Target, a RelE/ParE family toxin of a type II toxin-antitoxin system from Methanomicrobiaceae: MTYSLLATKRFRKELSLLDDATKKRVKEALAGLIEDPFTSRPNVDIKQLKNMTPKKYRLRVGDYRIFFYIGNNEIKLLKIADRKTAYKR

Starting binder, a 117-residue nanobody (VHH): QVQLQESGGGLVQPGGSLRLSCAASGSLSSFIQMGWYRQAPGKQRELVAAITIRGSTNYADSVKGRFTISRDNAKNTVYLQMNSLKPEDTAVYYCTALSFSNLRQYWGQGTQVTVSS

This is the structural model for those sequences.
Amino acid sequence: MTYSLLATKRFRKELSLLDDATKKRVKEALAGLIEDPFTSRPNVDIKQLKNMTPKKYRLRVGDYRIFFYIGNNEIKLLKIADRKTAYKR
Amino acid sequence: QVQLQESGGGLVQPGGSLRLSCAASGSLSSFIQMGWYRQAPGKQRELVAAITIRGSTNYADSVKGRFTISRDNAKNTVYLQMNSLKPEDTAVYYCTALSFSNLRQYWGQGTQVTVSS
């Protein structure tokens, strides 16, 4: 496989705080993401964020957004936020 | 802690078949992806096949059509069926798994496959 998943300490902490049902949905979405991180499709809902350098993306999972970037055959997972706080710093 | 144990390697003639097994210490549902890498002497470790928790597969070009990865969740085991083996397939084969809980890659100890005429 050409893509590795890497995660920040922030991402891992936020993931640990989710309930089990949401964690399961995130796991399934990440499995889809590593197959193709560029193409938005059913159950792998990807959007590129505007005006970001380097380019950043979000993966929608129910009420949550997973933020990531792609470089050098890696997908780096940055944070998880709910829709109300997803685009705040 | 994740433990992966490979088995099924050995010596086989060109054109022969082998089936590798990788038993995991826990449920396969704890992994986003599992797969097989191989390393021949003097070469870098390379991807052979991967399977995601969704069942989607990916193969190196050199093995497409000859090798098949599959999984058995009840036995917590991932398989690599290797058909039409060639001397170029000779390598140590390593099972690997990407854990969801910590996003770390785990590796087995490896099993030798030797294809010799």

The site on the target combines helical residues (F11, R12, L15, K27, E28, L30, A31, G32, I34, E35), strand residues (S4, L5, A7, L77) and loop residues (M1, T2, Y3, N73). Numbering runs sequentially along each chain, with no antibody scheme. All structures and binding effects here are computed predictions, not experimental findings.

Each round mutates the best binder so far, called the parent, and is compared with it.

## Round 1: position 56

Q: Before S56→G goes on the order sheet, is it predicted to hurt binding?

A: No, it is predicted to help, and G56 is carried forward. In CDR2, S56 rests against target E35, whereas glycine hydrogen-bonds to E35 through its backbone. Glycine's flexibility may let the loop settle into that bond.

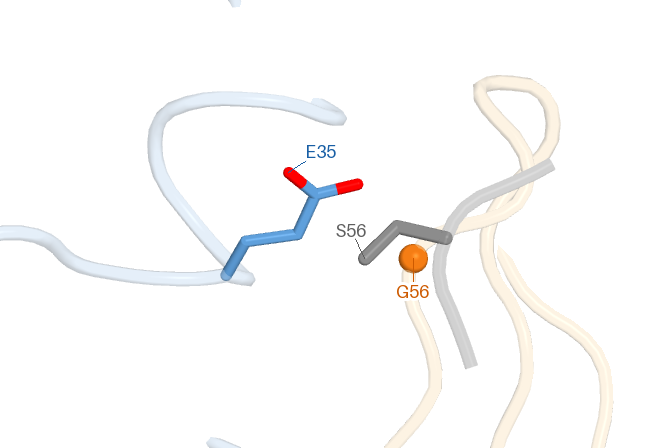
S56→G beside target E35, with the old side chain in gray, the new residue in orange and the target in blue. Here and below, any dashes link polar atoms that lie close in one sampled model; some don't hold up in repeat predictions, and the text doesn't count them.

## Round 2: position 52

Q: With T52→S, would the binder hold the target more firmly?

A: No, the predicted hold is less firm. Serine keeps this CDR2 position's hydrogen bond to target E35, but trades packing against A31 and E35 for contact with T2. Binder Q33 and N58 gain hydrogen bonds near the target's N-terminus, while binder I32, I53 and R54 lose helix contacts. In this parent, threonine's methyl group may help seat the loops on the helix.

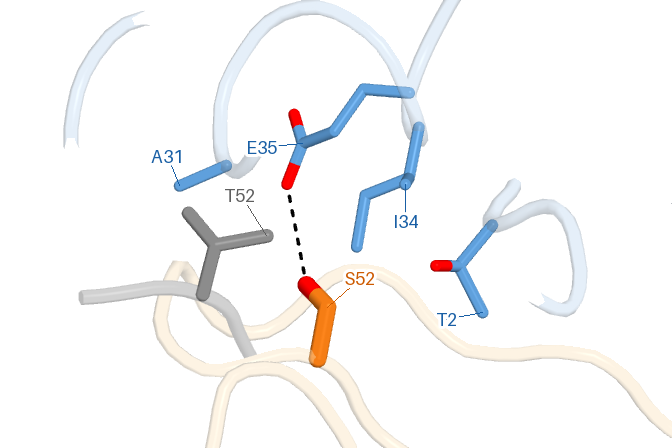
T52→S with target T2, A31, I34 and E35.

## Round 3: position 100

Q: Will the target be bound less tightly after F100→D?

A: Yes, far less tightly, by prediction. In CDR3, F100 lies against target L15, K23, V26, K27 and L30. The mutant cannot be placed reliably on the target, so its contacts are unknown. Swapping a large nonpolar ring for a small charged group plausibly removes an anchor this parent relies on.

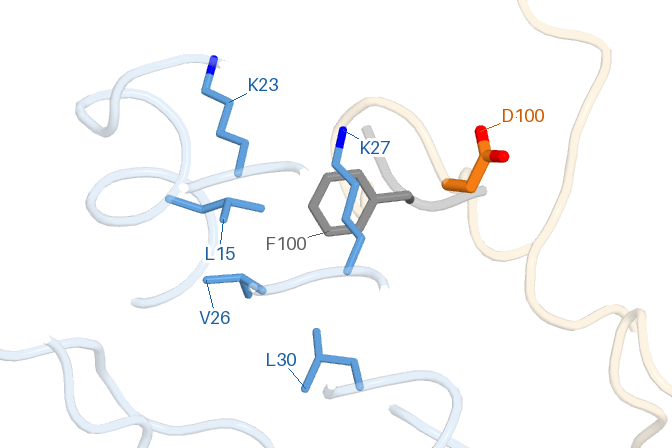
F100→D with target L15, K23, V26, K27 and L30.

## Round 4: position 52

Q: Should T52→D be considered a gain-of-binding variant?

A: No, it is computed to lose binding. Threonine hydrogen-bonds to target E35, whereas aspartate brings a like charge close to it, bonds to T2 and touches I34. The binder shifts, gaining hydrogen bonds through its Q33 but losing helix contacts through its S29 and I32. Repulsion from E35 may contribute.

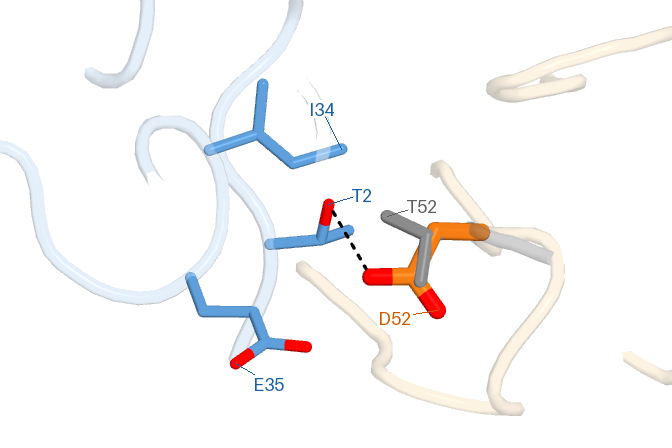
T52→D with target T2, I34 and E35, the old binder laid onto the new pose.

## Round 5: position 100

Q: How does F100→L affect the thermodynamic favourability of binding?

A: Predicted favourability goes down. Of the patch that phenylalanine covers, leucine only grazes target K27. The binder moves, and its S29 and I53 lose K27, although new contacts form with target T2, Y3 and S4. Nonpolar character alone seems insufficient here, and the ring's shape probably matters.

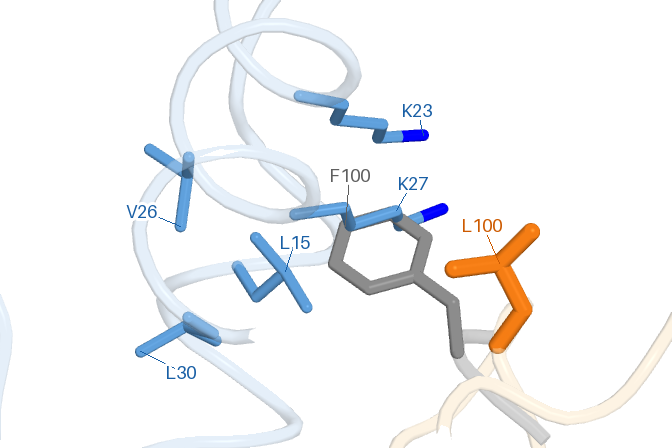
F100→L with target L15, K23, V26, K27 and L30.

## Round 6: position 53

Q: Before I order I53→H, should I expect it to hurt binding?

A: Yes, predicted binding suffers greatly. I53 in CDR2 leans on target K27, but histidine finds no lasting partner. The binder repositions, gaining contacts near the target's N-terminus while losing some with G32 and E35, including the bond from binder G56. Isoleucine probably suits the hydrocarbon stem of lysine better than a polar ring does.

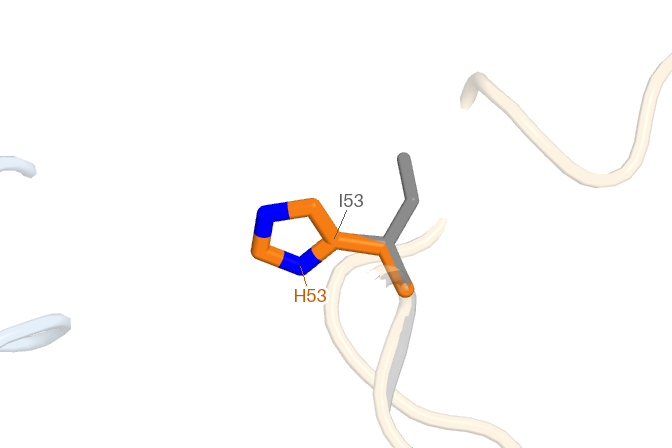
I53→H, with no target residue near enough to be drawn.

## Round 7: positions 58, 100 and 101

Q: With N58→L, F100→W and S101→A together, would the binder hold on more firmly?

A: No, the modelled hold is far less firm. L58 exchanges a hydrogen bond to the backbone of target M1 for contact with T2, Y3, S4 and N73. W100 leaves most of phenylalanine's patch to lie against target K27 and A31, its backbone bonding to K27. A101 brushes K27, where serine has no stable contact. The whole binder shifts, and this round alone cannot divide the blame.

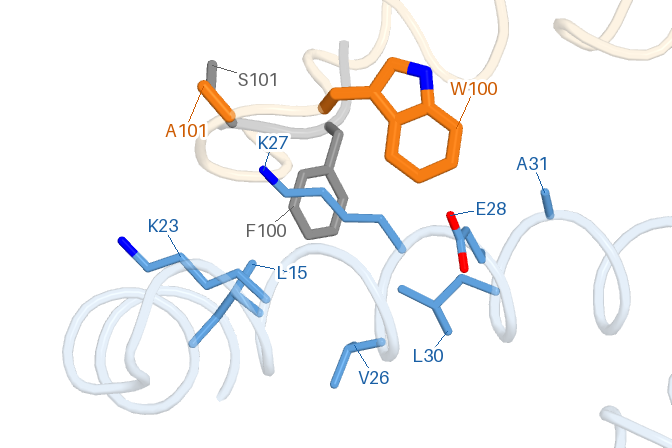
F100→W and S101→A with target L15, K23, V26, K27, E28, L30 and A31.

## Round 8: position 32

Q: Will the target be bound less tightly after I32→V?

A: Yes, predicted binding is far weaker. I32 in CDR1 nestles against target L30, A31 and I34, and the valine variant yields no trustworthy arrangement of the complex. Valine is just one carbon smaller, which suggests that this nonpolar patch needs isoleucine's full reach.

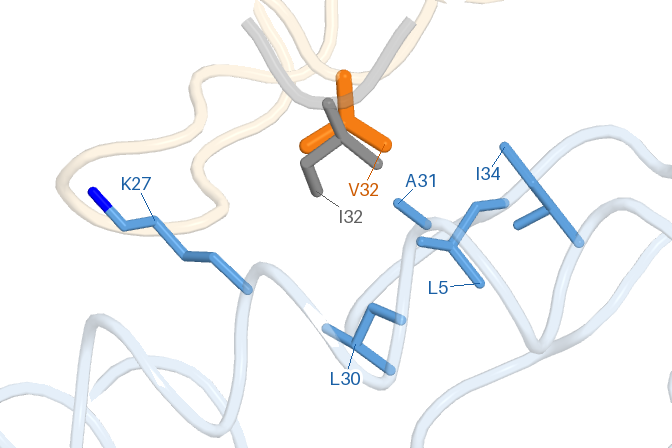
I32→V with target L5, K27, L30, A31 and I34.

## Round 9: position 100

Q: Does F100→W on its own count as a gain-of-binding variant?

A: No, it loses predicted binding. Tryptophan retains target K27 but gives up L15, K23, V26 and L30. Taken with the leucine result, this suggests that the patch fits phenylalanine closely, and that a larger aromatic ring cannot sit the same way.

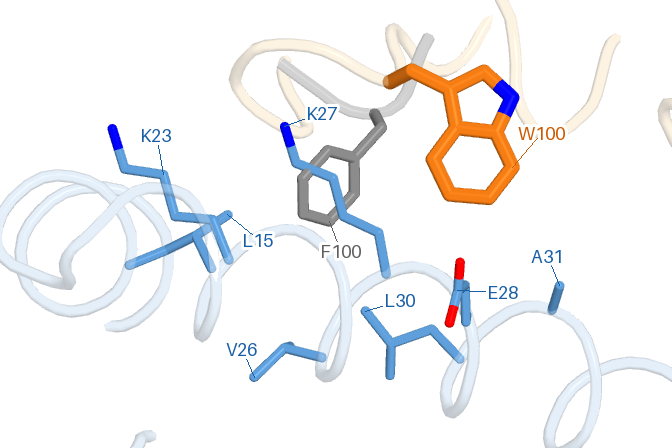
F100→W with target L15, K23, V26, K27, E28, L30 and A31.

## Round 10: positions 29, 54 and 103

Q: What do S29→K, R54→Y and L103→A together do to the favourability of binding?

A: Computed favourability falls steeply. In the parent, the backbone of S29 bonds to target K27, R54 touches target E28, A31 and G32, and L103 meets target A7 and F11. The mutant has no dependable placement to compare. Contact residues change in every CDR at once, so no single mutation can be held responsible.

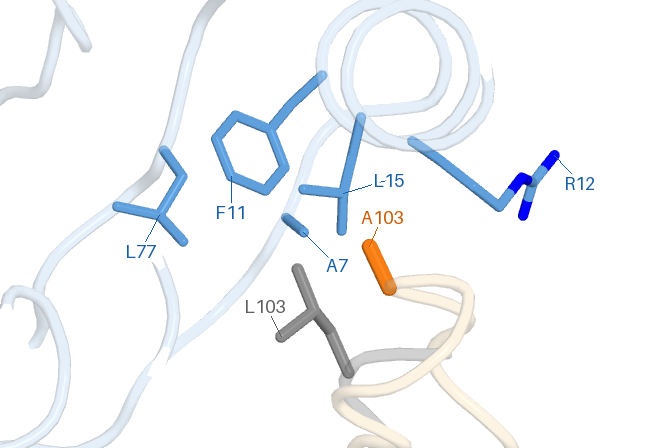
L103→A with target A7, F11, R12, L15 and L77.

## Round 11: position 102

Q: Before N102→F goes on the order sheet, is it expected to hurt binding?

A: No, it is predicted to be essentially neutral, and the parent keeps N102. Either residue at this CDR3 position bonds to target R12 through its backbone, which may explain why the side chain matters little. Binder L103 adds its own backbone bond to R12, without clear benefit.

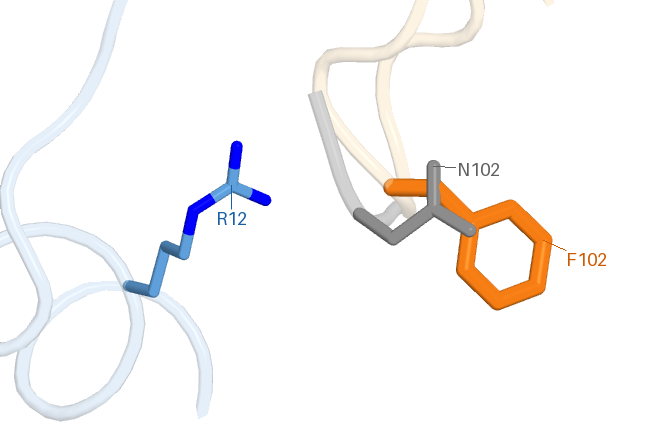
N102→F with target R12.

## Round 12: positions 52, 98 and 100

Q: Given T52→S, L98→I and F100→D together, would the binder grip the target more firmly?

A: Yes, the predicted grip is firmer, and all three mutations join G56 in the new parent. S52 keeps the hydrogen bond to target E35 and now touches T2 and I34. I98 contacts target L5, as leucine does. D100 gives up the broad nonpolar patch and forms a salt bridge with target K27.

The binder also shifts: its I32 reaches target L5 and its Q33 bonds to target T2 and the Y3 backbone, while its S29, I53 and R54 lose helix contacts. T52→S and F100→D each weaken predicted binding alone, so the combination may support a different seating in which they fit. L98→I is never tested alone and cannot take the credit.

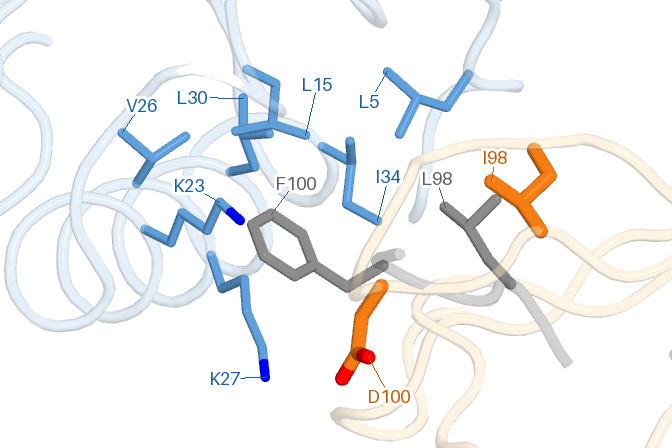
F100→D and L98→I with target L5, L15, K23, V26, K27, L30 and I34.

## Round 13: positions 58, 101 and 103

Q: Will the target be bound less tightly after N58→T, S101→A and L103→F?

A: Yes, less tightly in the prediction. T58 still touches target T2 but lacks asparagine's hydrogen bond to its backbone. A101, like serine, only skims target L15. F103 keeps target F11, L15 and L30 and gains L5, but loses A7 and R12. Binder Y37 adds a bond to target S4. The lost bond or the altered packing could explain the decline, but neither is isolated.

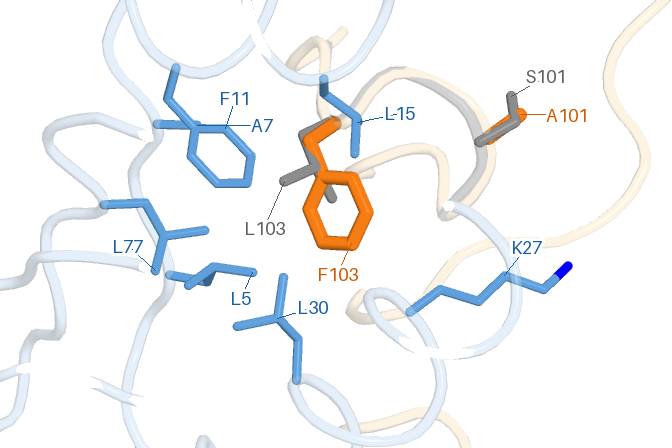
L103→F and S101→A with target L5, A7, F11, L15, K27, L30 and L77.

## Round 14: position 52

Q: Should S52→R be considered a gain-of-binding variant?

A: No, it brings a large predicted loss. Serine sits against target T2 and I34 and bonds to E35, while the arginine variant gives no reliable bound structure. A positive charge might seem to suit E35, but there is probably too little room for so long a side chain.

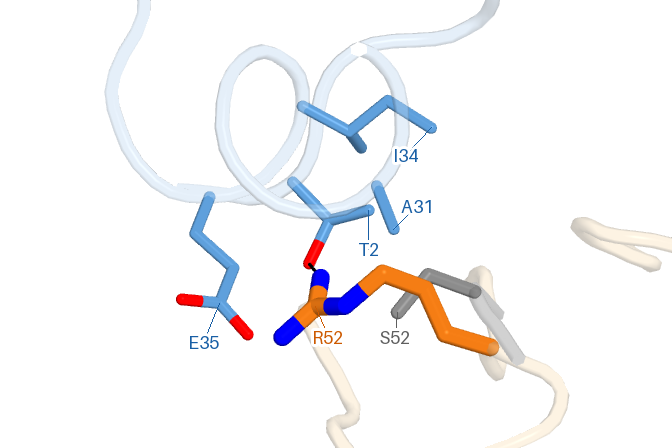
S52→R with target T2, A31, I34 and E35.

## Round 15: position 58

Q: How is the thermodynamic favourability of binding affected by N58→L alone?

A: It is predicted to go up, and L58 enters the parent. Leucine gives up asparagine's hydrogen bond to the backbone of target T2 but spreads across T2, S4 and N73, and binder G56 regains its backbone bond to target E35. The wider packing seems to outweigh the lost bond, since even polar residues offer carbon surfaces. The same mutation appears in round 7, so a losing combination can contain a change that is useful elsewhere.

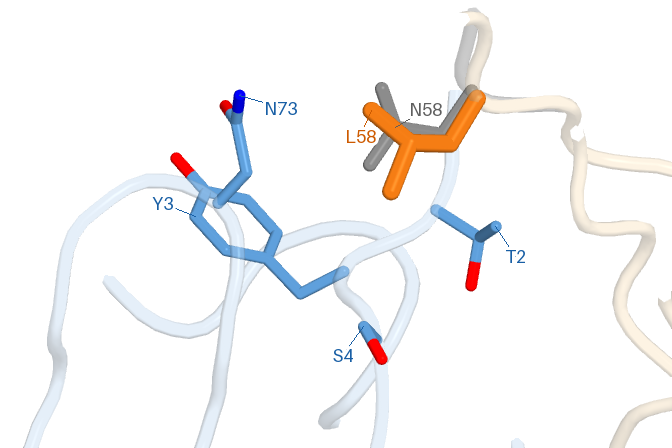
N58→L with target T2, Y3, S4 and N73.

## Round 16: position 54

Q: Before I order R54→Y, tell me: is it expected to hurt binding?

A: Yes, modelled binding suffers. R54 in CDR2 forms a salt bridge with target E28, bonds to its backbone and touches A31. Tyrosine retains only A31, and binder Q33 loses its bond to target T2. The missing charge pair is the likely cost.

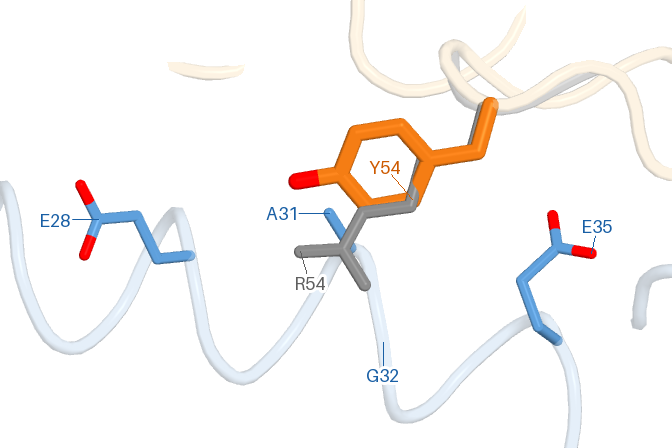
R54→Y with target E28, A31, G32 and E35.

## Round 17: position 58

Q: With L58→V, would the binder hold the target more firmly?

A: No, the predicted hold is far less firm, so L58 stays. Valine touches target T2 and N73 but misses S4. Hydrogen bonds from binder Q33 and T57 to target T2, and from binder G56 to target E35, also disappear, though binder Y37 gains one to S4. Leucine's longer reach may steady the surrounding bonds.

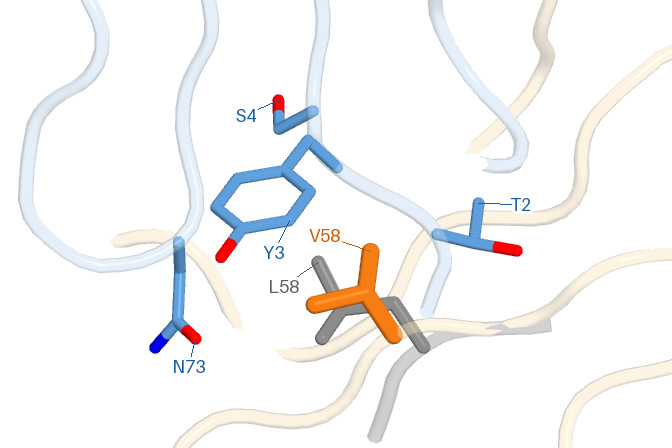
L58→V with target T2, Y3, S4 and N73.

## The final design

The best design is the parent from round 15. It carries T52→S, S56→G, N58→L, L98→I and F100→D, and is predicted to bind far better than the start, with a confidently modelled interface.

Final sequence: QVQLQESGGGLVQPGGSLRLSCAASGSLSSFIQMGWYRQAPGKQRELVAAISIRGGTLYADSVKGRFTISRDNAKNTVYLQMNSLKPEDTAVYYCTAISDSNLRQYWGQGTQVTVSS

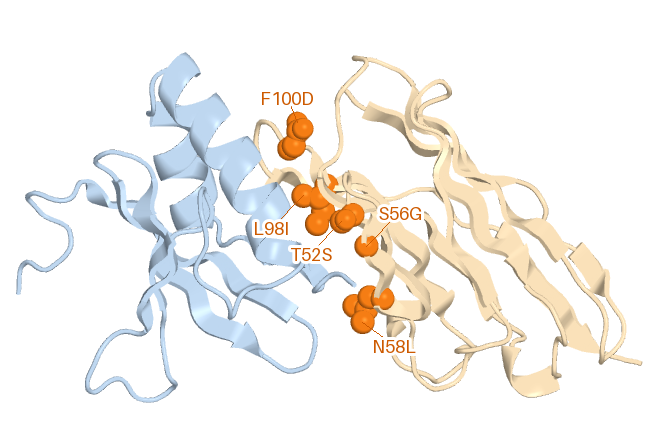
The whole final complex, with the target in pale blue, the binder in pale orange and side chains that differ from the start as orange spheres.

## What this target wants

The predictions favour aliphatic side chains over the target's nonpolar surface: binder I32 against L5, L30, A31 and I34, binder I98 against L5, and binder L103 against A7, F11, R12, L15 and L30. Near the target's N-terminus, they favour leucine at binder position 58, alongside hydrogen bonds from binder Q33 and the T57 backbone.

Along the helix, they favour polar partners: arginine at binder position 54 for target E28, and a small hydroxyl side chain at 52 plus glycine at 56 for target E35. Binder position 100 depends on context. Phenylalanine beats every single replacement tried in the earlier seating, while aspartate, paired with target K27, is favoured only in the company of binder S52 and I98.

The predictions argue against shortening binder I32 or L58 to valine, placing aspartate or arginine at 52, putting tyrosine at 54 and, at least in the earlier seating, putting histidine at 53. They also caution against assuming that a mutation's effect alone carries over to a combination.